# Shaping an antibody Fv against a DUF6916 protein

The target, a DUF6916 domain-containing protein from Chloroflexota: MLDKMTKDSFEPYVNQIFNLDLDGQGLVPLQLTSVVSHPAYSGYQRAAPEGATLRQEGFTLTFRGPTRPALPQRMYNLAHESIGKLDMIFLVPVGEDGHGRIYEAVFN

The starting Fv: VH: EVQLVQSGAEVKKPGESLKISCKGSGYSITKHLIGWVRQMPGKGLEWMGIILPAINTIRYSPSFQGQVTISADKSISTAYLQWSSLKASDTAMYYCARSKSPGPTLRFWGQGTLVTVSS VL: DIQMTQSPSSLSASVGDRVTITCRASQSVDDELNWYQQKPGKAPKLLIYAADNLESGVPSRFSGSGSGTDFTLTISSLQPEDFATYYCQQDFMLPETFGQGTKVEVK

The two are predicted to dock like this:
């Protein structure tokens, strides 16, 4: 499911809550604050390999969560009311702002 | 038993391309983080990047962004590291390593692929 | 990037010695700190994860401690097979940086 999603799959839900399941110990609300596109083949290559079937354009989801708990870097399962289950999301902590802790998930 | 099997040693010239592989033996790697680590001759370990093949999440160390391509073929449970134009400074041992989901800790290591780039 | 600095860079020790290696992070990594052992010509082997958790199959003479920025690997009674290079690595955030290594040599 996630491997077929694009920026457009998430953009309508900016500012909405995605619930993170903390391994059955409760839900942590994460607000989707932005969806930003980038080149999907960001390694050594300057252009997609001929015949590639991956996304032509990757994207980054940025989430804001509560100050507590602080979520360590790992895979998490998220859910959204309209999108449904989003399993195996690799969230990376990237800092804090005046409203909470900031995390990224990158898809190429 | 968890096993990562890497492709064999390579001797290349500057400017040549190369794609080395890391295959999960007897299991699928698609739901695990696969990391690549470089070790230059006589030097320490350098984290290059990771891939989560199931959702095609790829992240690079800034030192390697734009220098290599990390990829995977889910149908054959294989991750790849690739250069479009090798340099002599790419001479090193390259390891793949796998986490145990959901954490990022690299627990299971391949045997390494020695890449030698010289005139 | 979080820089990881190990001390010492090398040490000489005898079988039976207590060996202590330290690792300092340039900013807090909470307890997300791993220790690896590497012998010449071999892949690294995970010893300790999350600062103080012993990996399955690793002898109990190995232990880890610390949190935040300061971490220690201890070998309580050095064995002949423990002469190797040891690396710390943080996996708190990306990139998952390694320390420069500590070589433990026979005295």
């Amino acid at each position: 499911m996630l491997d077929k999603m694009t920026k457009d799959s998430f953009e309508p839900y900016v500012n909405q809550i995605f619930n993170l399941d903390l391994d059955g110990q409760g839900l942590v609300p994460l607000q989707l604050t932005s969806v930003v596109s980038h080149p999907a083949y960001s390694g050594y290559q300057r252009a997609a390999p001929e015949g590639a079937t991956l996304r032509q354009e990757g994207f980054t989801l940025t989430f804001r969560g509560p100050t507590r708990p602080a979520l360590p870097q790992r895979m998490y399962n998220l859910a959204h009311e309209s999108i449904g289950k989003l399993d195996m999301i690799f969230l990376v902590p990237v800092g804090e702002d005046g409203h909470g802790r900031i995390y990224e998930a990158v898809f190429n | 038993e968890v096993q990562l099997v890497q492709s064999g040693a390579e001797v290349k010239k500057p400017g040549e391309s190369l794609k080395i592989s890391c295959k999960g033996s007897g299991y699928s790697i698609t739901k695990h983080l696969i990391g690549w680590v470089r070790q230059m001759p006589g030097k320490g370990l350098e984290w290059m990047g990771i891939i989560l093949p199931a959702i095609n999440t790829i992240r690079y160390s800034p030192s390697f962004q734009g220098q290599v391509t990390i990829s995977a073929d889910k149908s054959i449970s294989t991750a790849y590291l690739q250069w479009s134009s090798l340099k002599a400074s790419d001479t090193a041992m390259y390891y793949c390593a796998r986490s145990k989901s959901p954490g990022p800790t690299l627990r299971f290591w391949g045997q390494g692929t020695l890449v030698t780039v010289s005139s | 990037d979080i820089q990881m600095t190990q001390s010492p860079s090398s040490l000489s020790a005898s079988v039976g010695d207590r060996v202590t290696i330290t690792c300092r992070a340039s900013q807090s990594v909470d307890d997300e700190l791993n220790w690896y052992q590497q012998k010449p010509g071999k892949a690294p082997k995970l010893l300790i994860y999350a600062a103080d958790n012993l990996e399955s199959g690793v002898p109990s003479r190995f232990s880890g401690s610390g949190s935040g920025t300061d971490f220690t690997l201890t070998i309580s009674s050095l064995q002949p097979e423990d002469f190797a290079t040891y690396y710390c690595q943080q996996d708190f955030m990306l990139p998952e940086t390694f320390g420069q290594g500590t070589k433990v040599e026979v005295k």

The site centres on hydrophobic strand residues of the target, Met75, Met88, Phe90 and Val92, alongside a loop bearing Gln73. The antibody's heavy chain (HC) covers most of the strand surface, and its light chain (LC) meets the loop. Binder residues are labelled HC or LC, and unlabelled residues are the target's. Numbering is sequential along each chain. All structures and binding outcomes here are computed, not measured.

Each step mutates the incumbent, the best design so far, and only improvements carry forward.

## CDR-H3 and neighbouring loops

Step 1, HC p.Pro102Met, should by prediction bind about as well as the starting design. Methionine keeps the backbone hydrogen bond with Met75 and reaches Tyr76 and Met88, but gives up packing on Arg74. The gains and losses may cancel.

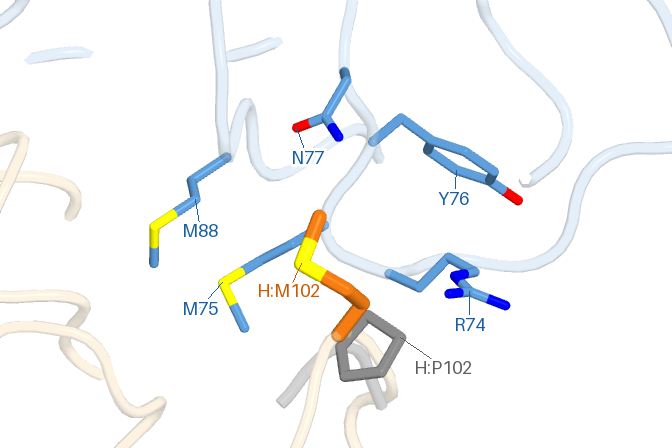
HC p.Pro102Met near Arg74, Met75 and Tyr76, with the old side chain gray, the new one orange and target residues blue. In every panel, a dashed line is a polar contact in that particular model; some don't hold up in repeat predictions, and the text doesn't count them.

Step 2, HC p.Gly103Thr, seems in the model to bind more strongly and becomes the incumbent. Threonine, like glycine, only grazes the target, so the benefit may be indirect: LC Glu32 now forms a salt bridge with Arg74 and joins LC Phe92 against Pro72.

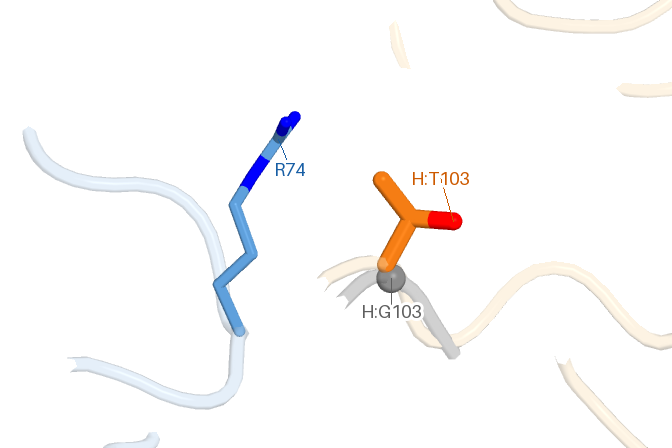
HC p.Gly103Thr beside Arg74.

Step 3 combines HC p.Ile55Thr, HC p.Pro102Arg and LC p.Leu94Arg, and predicted affinity is reduced. The smaller HC Thr55 loses Leu2, while LC Arg94 loses both packing and a backbone hydrogen bond with Gln73. A new salt bridge from HC Arg102 to Asp23 apparently cannot compensate.

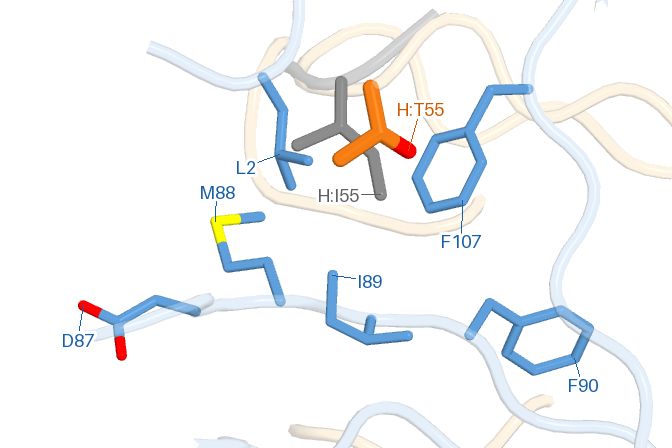
HC p.Ile55Thr near Leu2, Met88 and Phe107.

In step 4, LC p.Met93Glu, computed binding remains comparable. Glutamate still rests on Pro93 but leaves Val94, suggesting that the latter contact contributes little.

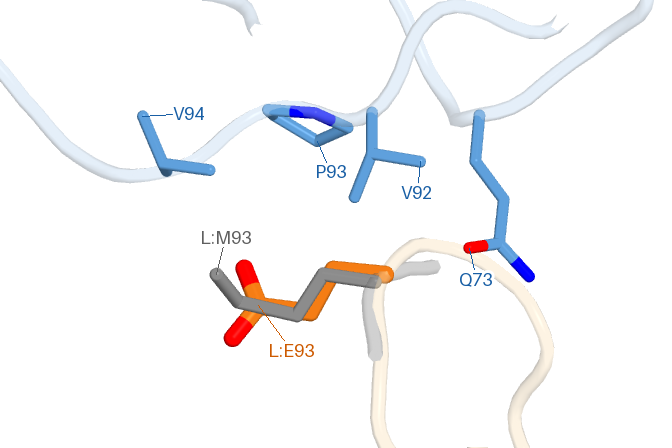
LC p.Met93Glu beside Pro93 and Val94.

## The heavy chain across the strands

Step 5, with HC p.Lys31Glu, HC p.Asn56Asp and HC p.Thr103Glu, is expected to bind less tightly than the incumbent. HC Glu31 stays against Met88, but HC Asp56 cannot donate asparagine's side-chain hydrogen bond to the Asn108 backbone. HC Glu103 pairs with Arg74 while LC Glu32 lets go, so one salt bridge merely replaces another.

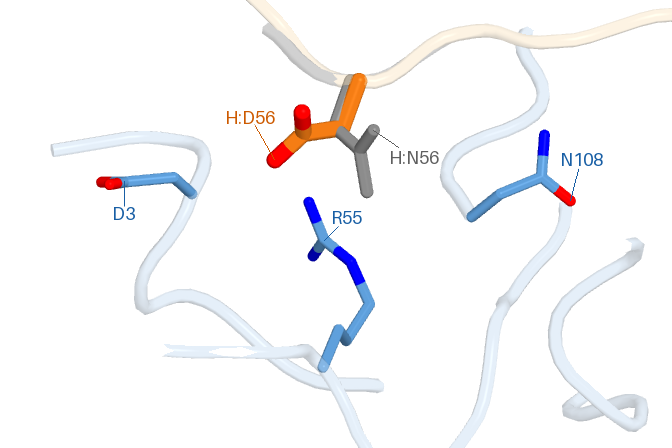
HC p.Asn56Asp near target Asp3, Arg55 and Asn108.

Step 6, with HC p.Leu33Glu, HC p.Ile58Ala and LC p.Asp91Trp, appears in the model to bind less strongly. The pose shifts: HC Glu33 trades Met75 for Gln73, HC Ala58 nearly leaves Asn108, and LC Trp91 loses the backbone bond to Gln73. Placing a charge against Phe90 may be costly, although the three effects cannot be separated.

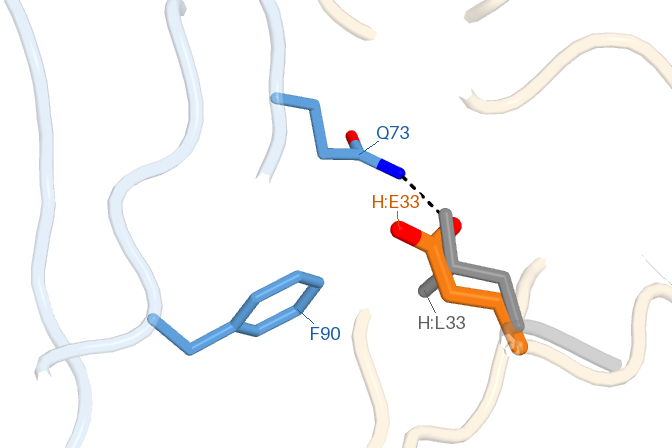
HC p.Leu33Glu near Gln73 and Phe90, with the old binder overlaid on the new pose.

After step 7, HC p.Thr57Ser, predicted affinity falls. Serine preserves the hydrogen bond to the Val106 backbone but, lacking threonine's methyl group, no longer lies against Phe90. LC Leu94 also loses its backbone bond to Gln73. Either loss could matter in this background.

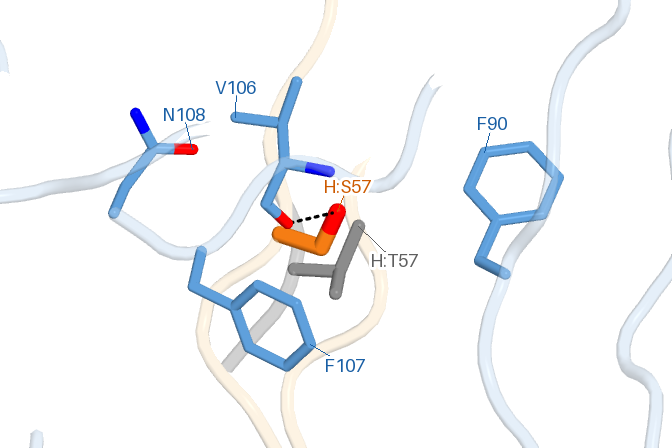
HC p.Thr57Ser near Phe90 and Val106.

In step 8, HC p.Pro102Leu, computed binding deteriorates sharply. Leucine keeps both the packing and the backbone bond with Met75, and only a framework contact, HC Ser84 with Tyr44, disappears. The contacts do not explain so large a drop, nor does proline's rigidity alone, since methionine is tolerated in step 1.

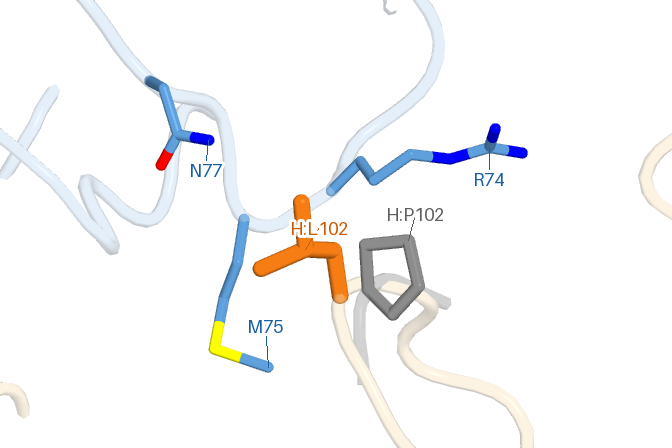
HC p.Pro102Leu near Arg74, Met75 and Asn77.

Step 9, with HC p.Leu52Gly, HC p.Arg59Lys and HC p.Thr103Ser, is predicted to bind far less tightly. No reliable structure of the complex emerges, so the new contacts are unknown. In the incumbent, HC Leu52 covers Met75 and Met88, and HC Arg59 pairs with Glu104. Removing one side chain and shortening the other plausibly undermines both anchors.

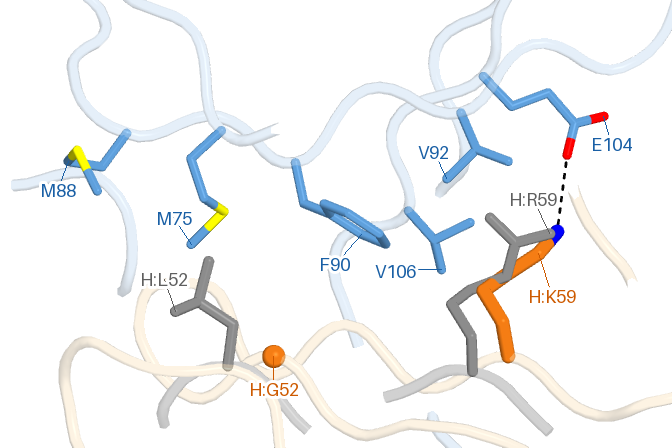
HC p.Arg59Lys and HC p.Leu52Gly, with Met75, Met88, Glu104 and Val106.

## CDR-H2, CDR-L3 and the loop around Gln73

Step 10, with HC p.Ile55Tyr, LC p.Phe92Trp and LC p.Leu94Pro, seems in the model to bind more strongly, and all three mutations enter the incumbent. HC Tyr55 keeps Leu2 and Phe107, adds Asp3 and Met88, and offers its hydroxyl to the Asp87 backbone. LC Trp92 extends over Ala70 and Leu71. LC Pro94, having no amide hydrogen, loses a backbone bond to Gln73 but retains its packing. The larger aromatic surfaces plausibly help, though no mutation is tested alone.

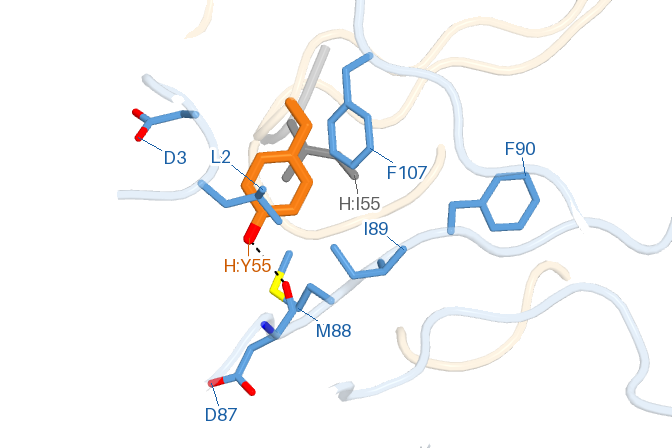
HC p.Ile55Tyr among Leu2, Asp3, Asp87, Met88 and Phe107.

Step 11, with HC p.Lys31Tyr, HC p.Arg59Ile and LC p.Glu96Gln, leaves predicted affinity essentially unchanged. HC Tyr31 still meets Met88, while HC Ile59 exchanges Val92 and the Glu104 salt bridge for contact with Phe90. LC Gln96 loses a hydrogen bond to Gln73 as LC Asp91 gains one, so the trades may balance.

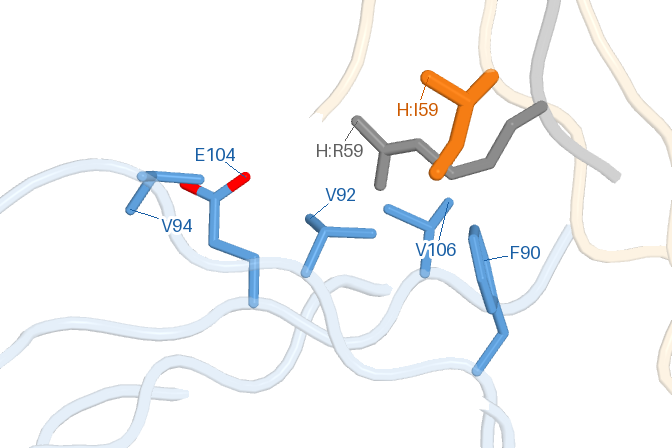
HC p.Arg59Ile near Phe90, Val92 and Glu104.

In step 12, with HC p.Thr103Tyr, LC p.Met93Thr and LC p.Glu96Leu, computed binding stays comparable. HC Tyr103 settles against Arg74, and LC Thr93 adds a hydrogen bond to the Pro93 backbone. The LC Leu96 side chain cannot bond to Gln73, but LC Asp91 again does. Added contacts need not bring a net gain.

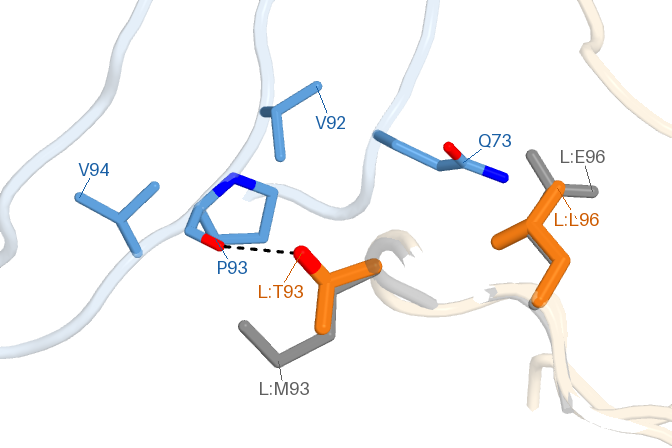
LC p.Met93Thr and LC p.Glu96Leu near Gln73 and Pro93.

Step 13, LC p.Asp91Asn, is expected to bind about as well as the incumbent. Asparagine keeps the backbone bond to Gln73 and adds another through its side chain, perhaps only repaying the cost of displacing water.

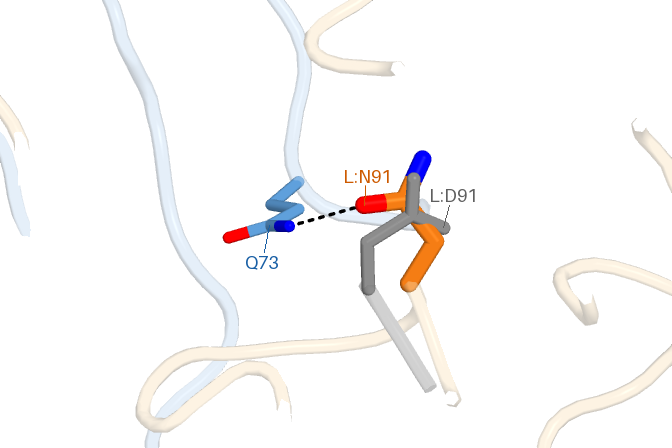
LC p.Asp91Asn beside Gln73.

## Around Met75 and Phe90

Step 14, HC p.Leu33Tyr, appears in the model to bind less strongly. Tyrosine retains leucine's packing on Met75 and Phe90 and adds a hydrogen bond to the Met75 backbone. The contacts do not explain the decline, though a bulkier, more polar group may suit this patch poorly.

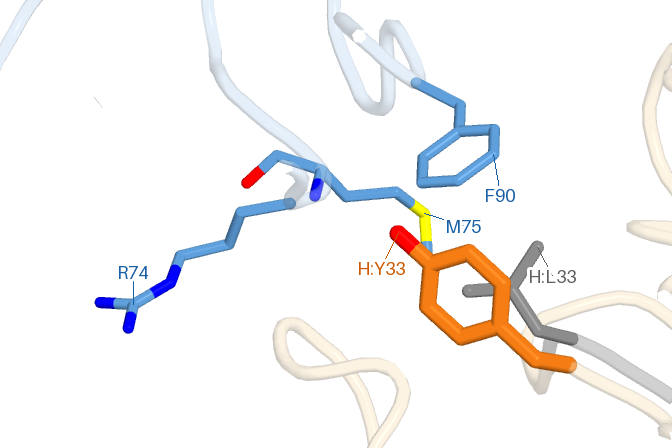
HC p.Leu33Tyr near Arg74, Met75 and Phe90.

Step 15 combines HC p.Thr57Ser, LC p.Asp91Ser and LC p.Glu96Asp, and predicted affinity is improved, giving a new incumbent. All three smaller residues keep their hydrogen bonds, although HC Ser57 sheds packing on Phe90 and Val106, and LC Asp96 on Gln73. Elsewhere, HC Pro102 regains Arg74 and LC Met93 regains Val94. Since HC p.Thr57Ser alone is unfavourable in step 7, the gain may come from the LC mutations, which reduce bulk and charge near Gln73, or depend on the changed background.

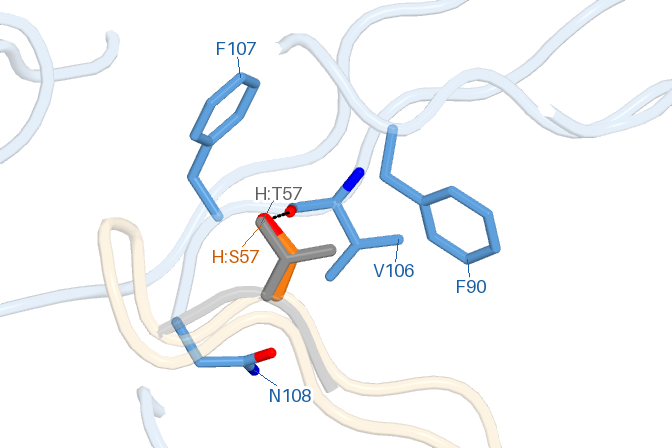
HC p.Thr57Ser near Phe90, Val106 and Phe107.

In step 16, with HC p.Leu33Glu, HC p.Ala54Pro and HC p.Ser57Gly, computed binding deteriorates. HC Glu33 sets a charge against Met75 and Phe90, HC Pro54 only brushes Asp3, and HC Gly57 loses the hydrogen bond to Val106. HC Tyr55 also leaves Met88 and moves its hydrogen bond from the backbone of Asp87 to that of Phe90. Any of these changes could contribute.

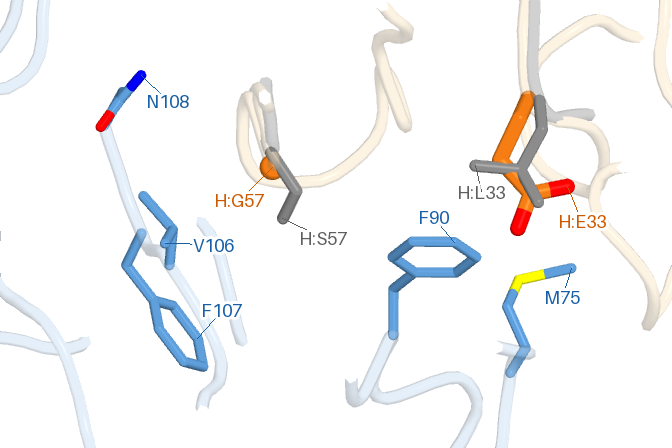
HC p.Leu33Glu and HC p.Ser57Gly near Met75, Phe90 and Val106.

## The interface as a whole

The best design accumulates the mutations of steps 2, 10 and 15, and is predicted to bind far better than the starting Fv, with a confidently modelled interface.

Its sequence: VH: EVQLVQSGAEVKKPGESLKISCKGSGYSITKHLIGWVRQMPGKGLEWMGIILPAYNSIRYSPSFQGQVTISADKSISTAYLQWSSLKASDTAMYYCARSKSPTPTLRFWGQGTLVTVSS VL: DIQMTQSPSSLSASVGDRVTITCRASQSVDDELNWYQQKPGKAPKLLIYAADNLESGVPSRFSGSGSGTDFTLTISSLQPEDFATYYCQQSWMPPDTFGQGTKVEVK

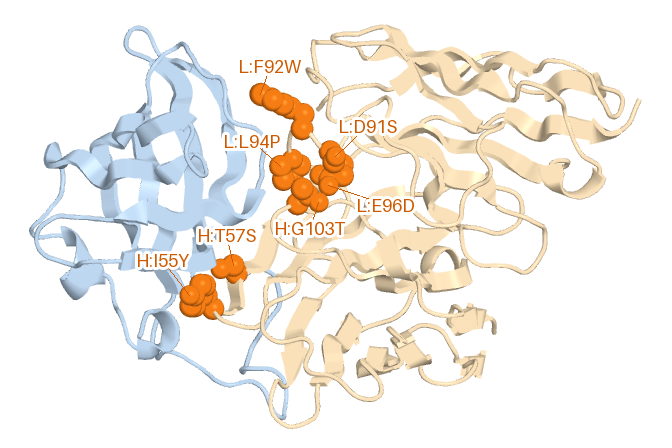
The final complex, with the target pale blue, the binder pale orange and side chains that differ from the start as orange spheres.

The predictions favour hydrophobic cover for Met75 and Phe90, supplied by HC Leu33, HC Ile50 and HC Leu52. They favour large aromatics on either side, introduced together with LC Pro94: HC Tyr55 against Leu2, Met88 and Phe107, and LC Trp92 along Ala70 to Pro72.

The favoured polar contacts include a hydroxyl at HC 57 for the Val106 backbone, HC Asn56 against Asn108, and the compact LC Ser91 and LC Asp96 around Gln73. HC Pro102 holds Met75, while HC Thr103 accompanies the salt bridge from LC Glu32 to Arg74. LC 93 appears more permissive.

The predictions argue against tyrosine at HC 33 and especially leucine at HC 102. With less certainty, because the mutations come in groups, they also discourage glutamate at HC 33, glycine at HC 52 or HC 57, and bulky replacements that give up contact with Gln73.